# Fitting a minibinder to an acidic, helical surface

The binder covers a mostly helical patch of its target, a probable carboxyvinyl-carboxyphosphonate phosphorylmutase from bacteria. Glutamates share this surface with nonpolar side chains, and the 63-residue binder meets it with strands and loops. Every structure and outcome here is computed, and none comes from a measurement.

Target sequence: MSGKSQQEKAQTLLSLHTNGRLLLLPNIWNPIGARILQAKGYTAVATASAAISAALGYEDGEKIKLSTLLDILRRIANSVDVPVTADIEAGFADSIPELKETIQQVIASGVVGINIEDSLEDGSLRSVAEECERITAVRETSNSQGVHLLINARVDSFLSGEAQSKEEKIEDAIMRAGAYVEAGADCIYPIGPGDKETVIRLRQHISAPINILASPSATPLKTLQDIGINRVSFGPFVFRSCLSKFVDIVDALHDLGSYDCFAQGMMSGPDTNRFLNHEPER

Starting binder: MNAYATIERDGYLFQLWRTESGRRIVIAYSADRPRKVKGAIVFLSEDETDEEAVERALAKIRR

The predicted pose of the binder on its target:
Amino acid sequence: MSGKSQQEKAQTLLSLHTNGRLLLLPNIWNPIGARILQAKGYTAVATASAAISAALGYEDGEKIKLSTLLDILRRIANSVDVPVTADIEAGFADSIPELKETIQQVIASGVVGINIEDSLEDGSLRSVAEECERITAVRETSNSQGVHLLINARVDSFLSGEAQSKEEKIEDAIMRAGAYVEAGADCIYPIGPGDKETVIRLRQHISAPINILASPSATPLKTLQDIGINRVSFGPFVFRSCLSKFVDIVDALHDLGSYDCFAQGMMSGPDTNRFLNHEPER
Amino acid sequence: MNAYATIERDGYLFQLWRTESGRRIVIAYSADRPRKVKGAIVFLSEDETDEEAVERALAKIRR
């Protein structure tokens, strides 16, 4: 059975941001994670840069080679039929020409969306104008490739180490969001604390789709839907929850301890094989 | 990092920027807080004046 084209997947992902239903994007870092989400009825799949990097022994912050990331993205995109969106951090590029080349390669991997953030390696923020030029370059490259790459523009106003009041950070995020949408972004990702009051304030002043990070203390999913949030992502939290379980297991085994944990909640071999044997539509 | 010029006109605030690539850009905001983009970002051509770019941004806003 043939699958949807990349252009069709791109349009599907775009419509998922504007159809009035909350899009849930548990972040994954490998093909089997993507297959599990598809089998569970998720309509799209998102990567987490921190999870991919850590799984390969690297810190977050573009320490992994771009070629390695692209290989993983290709493997993930080829493993499922649903749209895939990739966290590409700050774009793995220091110049506009390099960014355009990166985006061409990202599209060639088969993904149909990206997260791109406005922070620099030192934790400071690019100027709004600099990031608008970058987003415009991404949009132009996407258009030249015949695929409407979904641009989820991550706004790092709340992560800045500068001495700003909460109100000033909110105003900065709103200002940046409007500019990034005009430059070509499809969705705004104001990563931050996620409290109800701030989320309502952002919804009131940002007309575009909004992505909220569901940190453990963030506003509950039902409330986010009621406010009119369009997309929720989970950063590295699925990955880190798996690491915690792994630690619990190896601690239990240590010094000839116990493997009783395997009797409680271990995925069966047949279920694992079911996920591995899925053949994506082409 | 700051805009090299700010022009208030017709209830809008136009910020003029120069990026690291050397390009110039006008971003138009509402004069009210919070600052919202009012439908205009323009990249200046090499021979375009700041005032000409502000007028193009105004035209985009009024469409």

All mutations are in the binder. Each variant is built from and compared with the current lead, initially the starting design.

## R23W/A40G

R23 grazes target E133, and A40 grazes target E182. What happens with tryptophan and glycine at these strand positions?

Result: Computed binding goes down sharply. No reliable pose emerges, though tryptophan may crowd the interface or glycine loosen its strand.

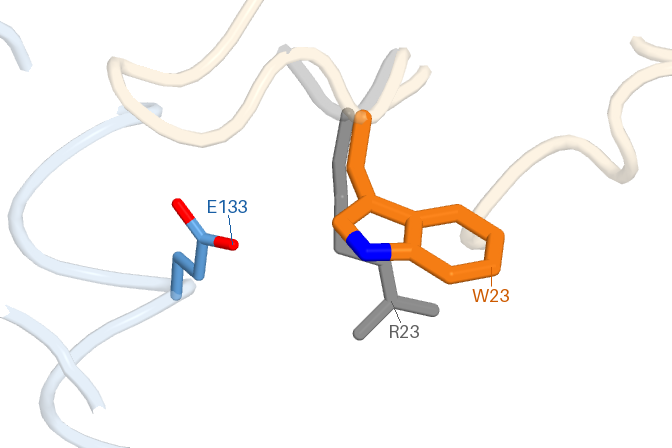
R23W overlaid on the earlier pose near target E133, with the old side chain gray, the new one orange and target residues blue. Each close-up shows one of several predicted models, with close polar atoms joined by dashes; the text follows the consensus of the predictions, so the two can differ.

## M1S/E20D

In the loops, M1 brushes target S127, while E20 makes a backbone hydrogen bond to target E130 despite their like charges. How do the shorter serine and aspartate fare?

Result: Computed binding goes up, making this the current lead. D20 keeps both the bond and the charge conflict, S1 lightly meets target S127 and E130, and I25 loses its packing against target A129. These contacts do not clearly explain the gain.

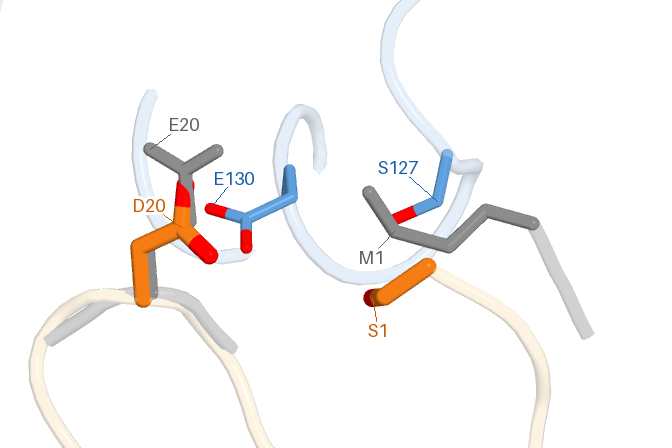
M1S/E20D with target S127 and E130.

## I25L/I41V

I25 skims target A129 and C132; on the next strand, I41 lies against target C132, A179, E182 and A183. What do leucine and valine change?

Result: Computed binding goes up, and both mutations carry forward. L25 settles against target A129, while V41 gives up only target A183. The reshaped nonpolar pair may seat the sheet better.

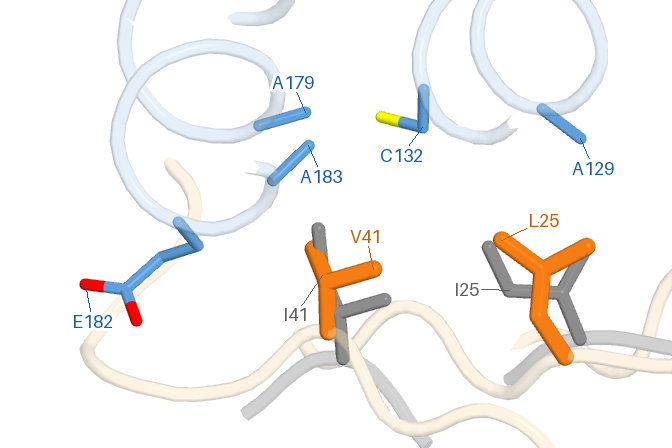
I25L/I41V with target A129, C132, A179, E182 and A183.

## P34D/K60R

Loop residue P34 rests on target I174 and H205, and helix residue K60 just reaches target E182. What if they become aspartate and arginine?

Result: Computed binding goes far down, with no dependable pose. Aspartate may be a poor substitute for a rigid, nonpolar ring beside isoleucine.

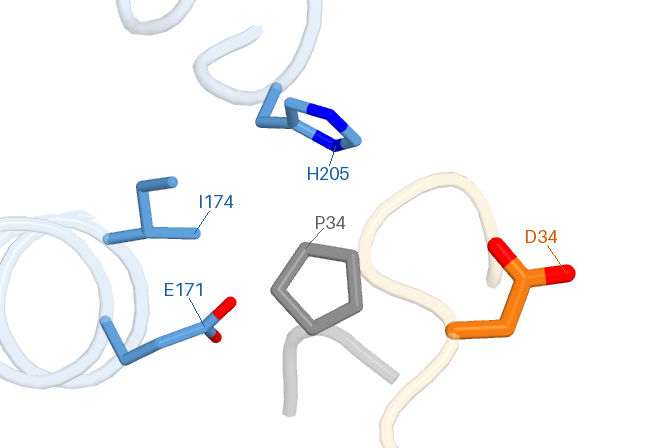
P34D overlaid on the earlier pose, with target E171, I174 and H205.

## R23P/L25V

In the third strand, R23 now leans on target E133, and L25 on target A129. How does the strand take proline and valine?

Result: Down goes computed binding, steeply. The binder cannot be placed with confidence, perhaps because proline lacks the backbone NH used in strand pairing.

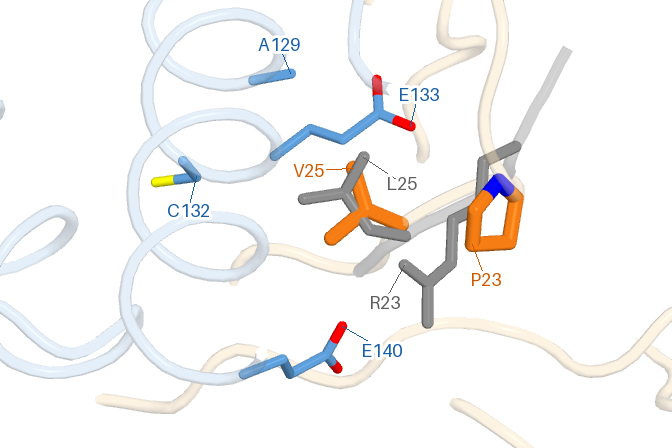
R23P/L25V overlaid on the earlier pose, with target A129, C132, E133 and E140.

## S1R/F43L

In the current lead, S1 hydrogen-bonds to target E130, and strand residue F43 covers target E133 and T136. What follows from arginine and leucine?

Result: Computed binding goes down heavily. R1 only grazes the target, and L43 finds no lasting contact. D20 also loses its bond to target E130, and P34 its contact with target H205. Either mutation could be responsible.

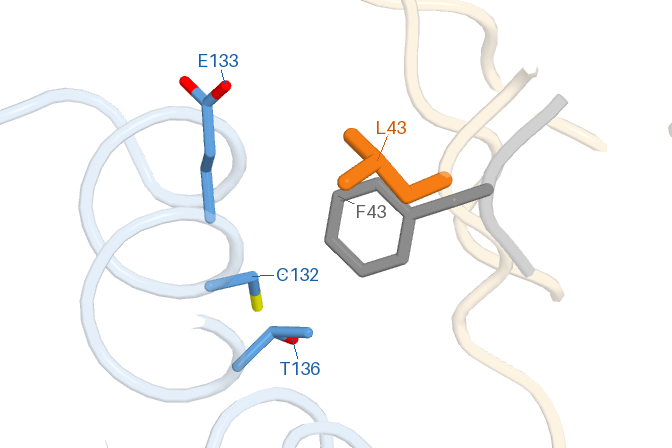
F43L with target C132, E133 and T136.

## L25F/F43Y

L25 meets target A129, and F43 meets target E133 and T136. What does a ring at the first and a hydroxyl on the second do?

Result: The pair sends computed binding far down. The pose is uncertain, but extra bulk may hold the sheet off the target helix.

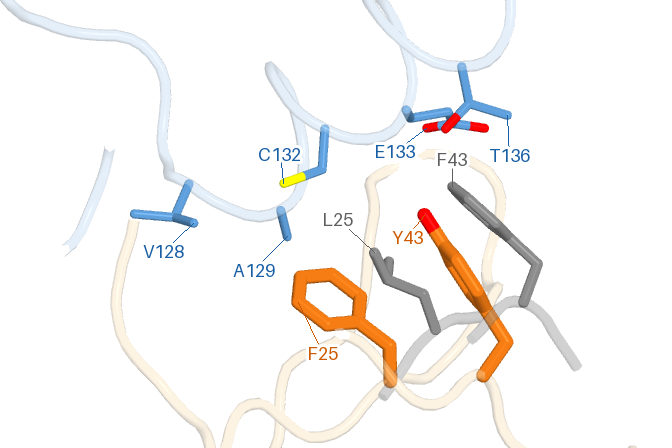
L25F/F43Y with target V128, A129, C132, E133 and T136.

## S1E/I27V

S1 bonds to target E130, while strand residue I27 sits against target V128 and A129. How do glutamate and valine compare?

Result: Computed binding goes down markedly. E1 loses the hydrogen bond, and V27 merely brushes target V128 and A179. Charge repulsion and a shorter nonpolar reach may both contribute.

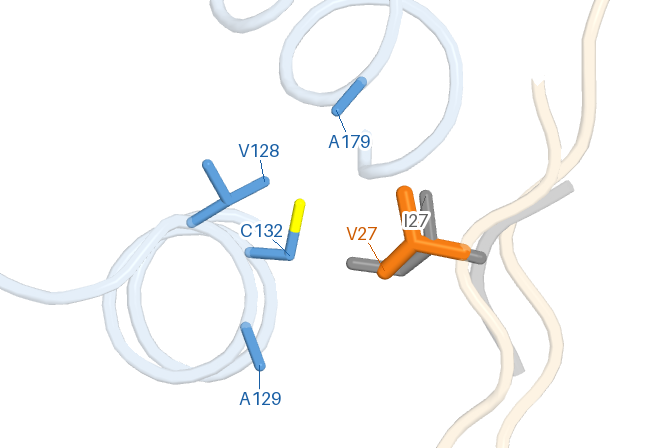
I27V with target V128, A129, C132 and A179.

## S1G/L25W

Glycine removes the side chain of S1, partner to target E130, and tryptophan replaces L25 against target A129. Which way does the prediction move?

Result: Computed binding goes a long way down, leaving no trustworthy pose. Tryptophan may be too large here, though glycine's effect cannot be separated.

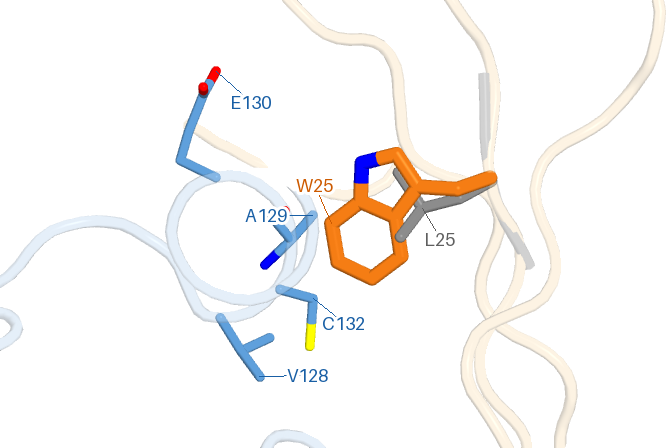
L25W overlaid on the earlier pose, with target V128, A129, E130 and C132.

## V37Y/V41R

Loop residue V37 touches target G178, A179 and E182; V41 touches target C132, A179 and E182. What comes of tyrosine and arginine?

Result: Computed binding goes down sharply, and placement is unreliable. Arginine can pair with glutamate, but these long side chains may lack room.

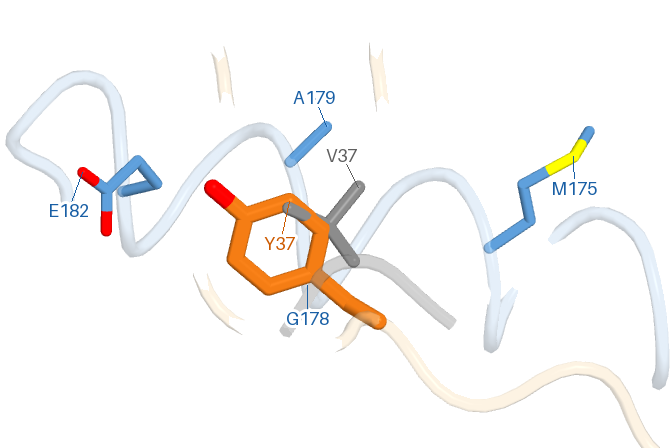
V37Y with target M175, G178, A179 and E182.

## R23Q/K60R

R23 lies along target E133, and K60 grazes target E182. What if the first becomes neutral glutamine and the second arginine?

Result: Computed binding holds about level, and the current lead stays. Both contacts persist, suggesting that position 23 needs no positive charge and that P34D drove the loss in P34D/K60R.

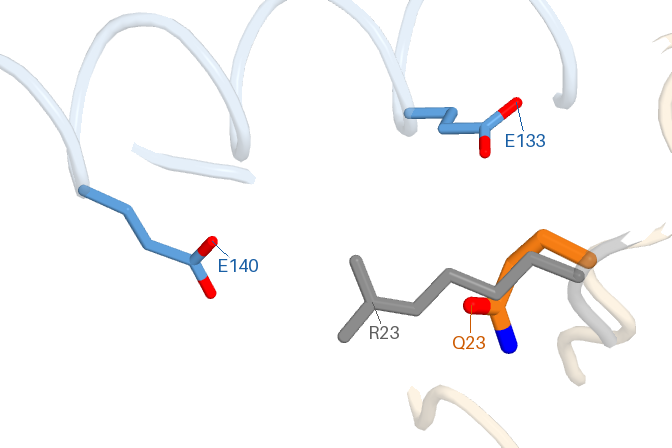
R23Q with target E133 and E140.

## I27K/V37R

I27 contacts target V128 and A129, and V37 contacts target G178, A179 and E182. How does this acidic surface receive two positive charges?

Result: Computed binding goes far down, without a credible pose. The immediate neighbours are mostly nonpolar, so burying charges there is probably costly.

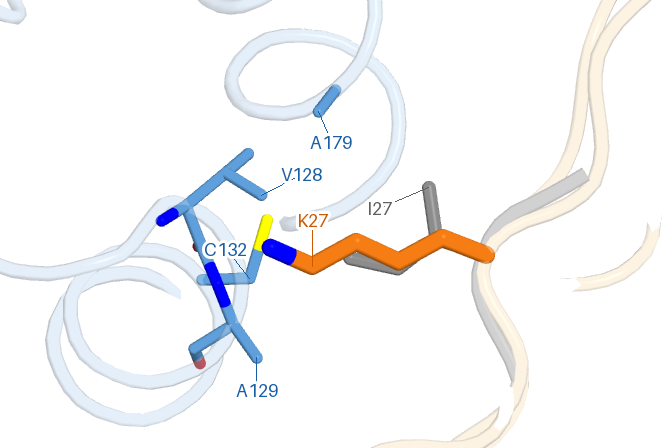
I27K overlaid on the earlier pose, with target V128, A129, C132 and A179.

## Y29D/K60Y

Strand residue Y29 rests against target M175, while K60 skims target E182. Where do aspartate and tyrosine take the design?

Result: They take computed binding steeply down. No pose is convincing; trading an aromatic contact with methionine for an acid is one plausible cause.

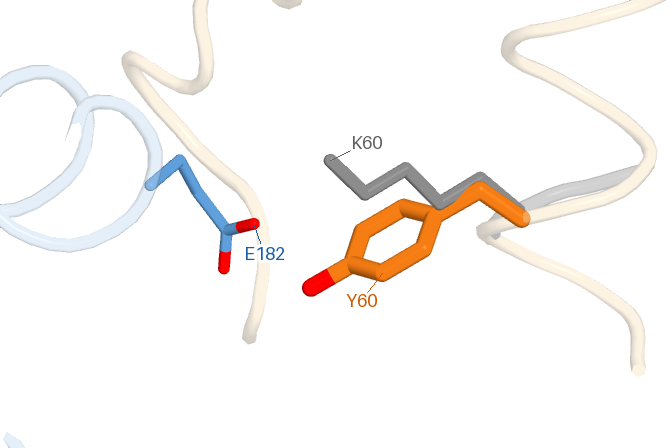
K60Y overlaid on the earlier pose, with target E182.

## D20Y/L25F

D20 has its backbone bond to target E130, and L25 adjoins target A129. What happens when both turn aromatic?

Result: Computed binding goes down greatly, and the pose changes. Y20 now meets target I96, P97 and K100, and F25 meets target A129 and C132. These contacts apparently cannot make up for the former arrangement.

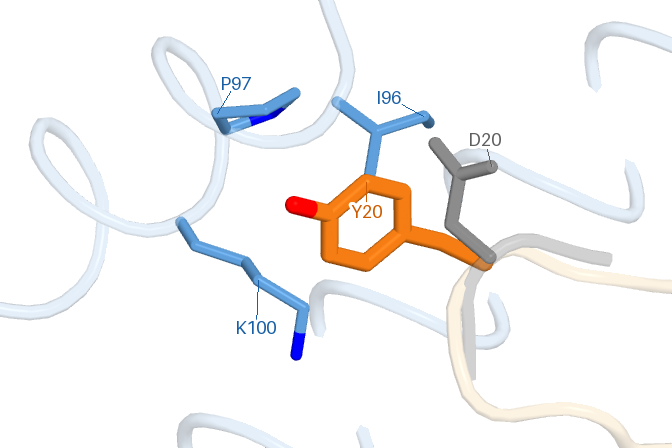
D20Y with target I96, P97 and K100, the old binder overlaid on the new pose.

## T19M/D20H

Strand residue T19 touches target A129 and E130 and hydrogen-bonds to target E133, beside D20's bond to target E130. What do methionine and histidine bring?

Result: Computed binding goes far down, with no secure pose. Losing threonine's hydroxyl, a good partner for glutamate, may matter.

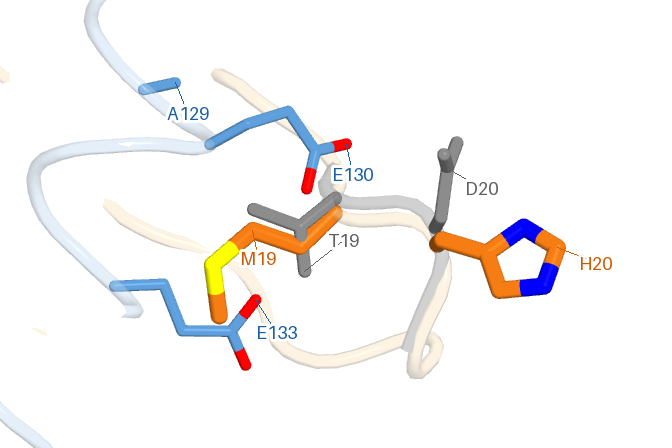
T19M/D20H overlaid on the earlier pose, with target A129, E130 and E133.

## D20L/A40S

D20 holds a negative charge near target E130, and A40 brushes target E182. What is the effect of uncharged leucine and polar serine?

Result: Computed binding goes down. L20 keeps the backbone bond and binder R35 gains contact with target M175, but I27 loses target A129. Any relief from repulsion seems outweighed by other changes.

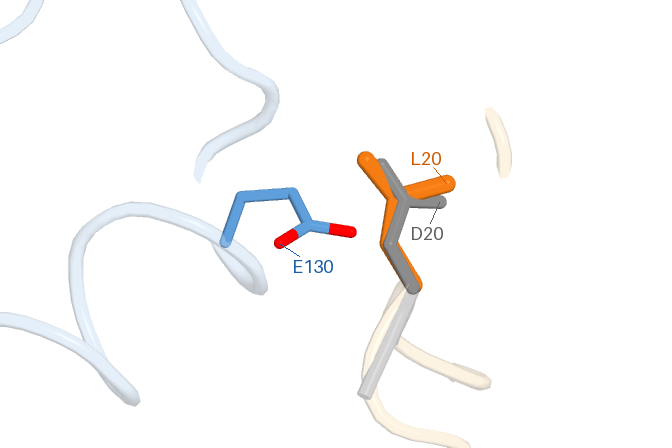
D20L with target E130.

## R33F/G39I

Loop residue R33, initially salt-bridged to target E171, has no stable contact in the current lead. Strand residue G39 makes a backbone hydrogen bond to target E182. How do phenylalanine and isoleucine fare?

Result: Computed binding goes up strongly, and this becomes the current lead. F33 lies against target E171, I174 and M175, and I39 covers target M175, G178 and A179. V37 shifts to target I174 and H205, P34 leaves that histidine, and V41 takes over the backbone bond to target E182. Broader nonpolar burial probably explains the gain, though neither mutation is tested alone.

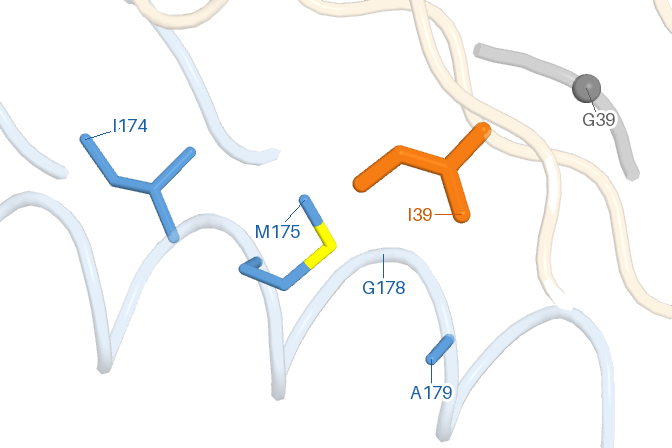
G39I with target I174, M175, G178 and A179, the old binder overlaid on the new pose.

## What this target wants

The best design carries M1S/E20D/I25L/R33F/G39I/I41V. Its computed binding is far above the start's, and its interface is confidently predicted.

Final binder: SNAYATIERDGYLFQLWRTDSGRRLVIAYSADFPRKVKIAVVFLSEDETDEEAVERALAKIRR

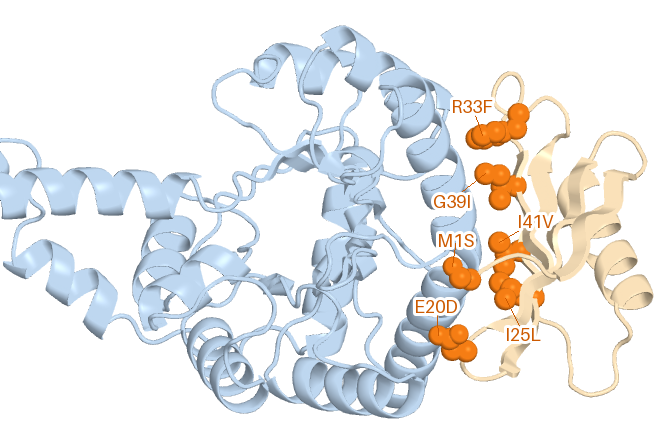
The final complex, with the target pale blue, the binder pale orange and side chains that differ from the start as orange spheres.

The predictions favor a fitted nonpolar face: binder L25, I27 and W17 around target A129, and F43 against target C132, E133 and T136. Across target I174 to E182, they favor the binder's aromatic Y29 and F33 and aliphatic V37, I39 and V41, with P34 kept in the loop.

Toward the glutamates, they favor small polar residues: binder T19 and S21 hydrogen-bond to target E133, and D20 keeps its backbone bond to target E130. Binder K60 adds a salt bridge to target E182, while position 23 appears to accept arginine or glutamine.

Because mutations come in pairs, the cautions are inferences. The predictions disfavor aromatics at binder position 25, shorter side chains at 27 and 43, proline at 23, and charges at 27, 29, 34, 37 or 41, however acidic the surrounding surface.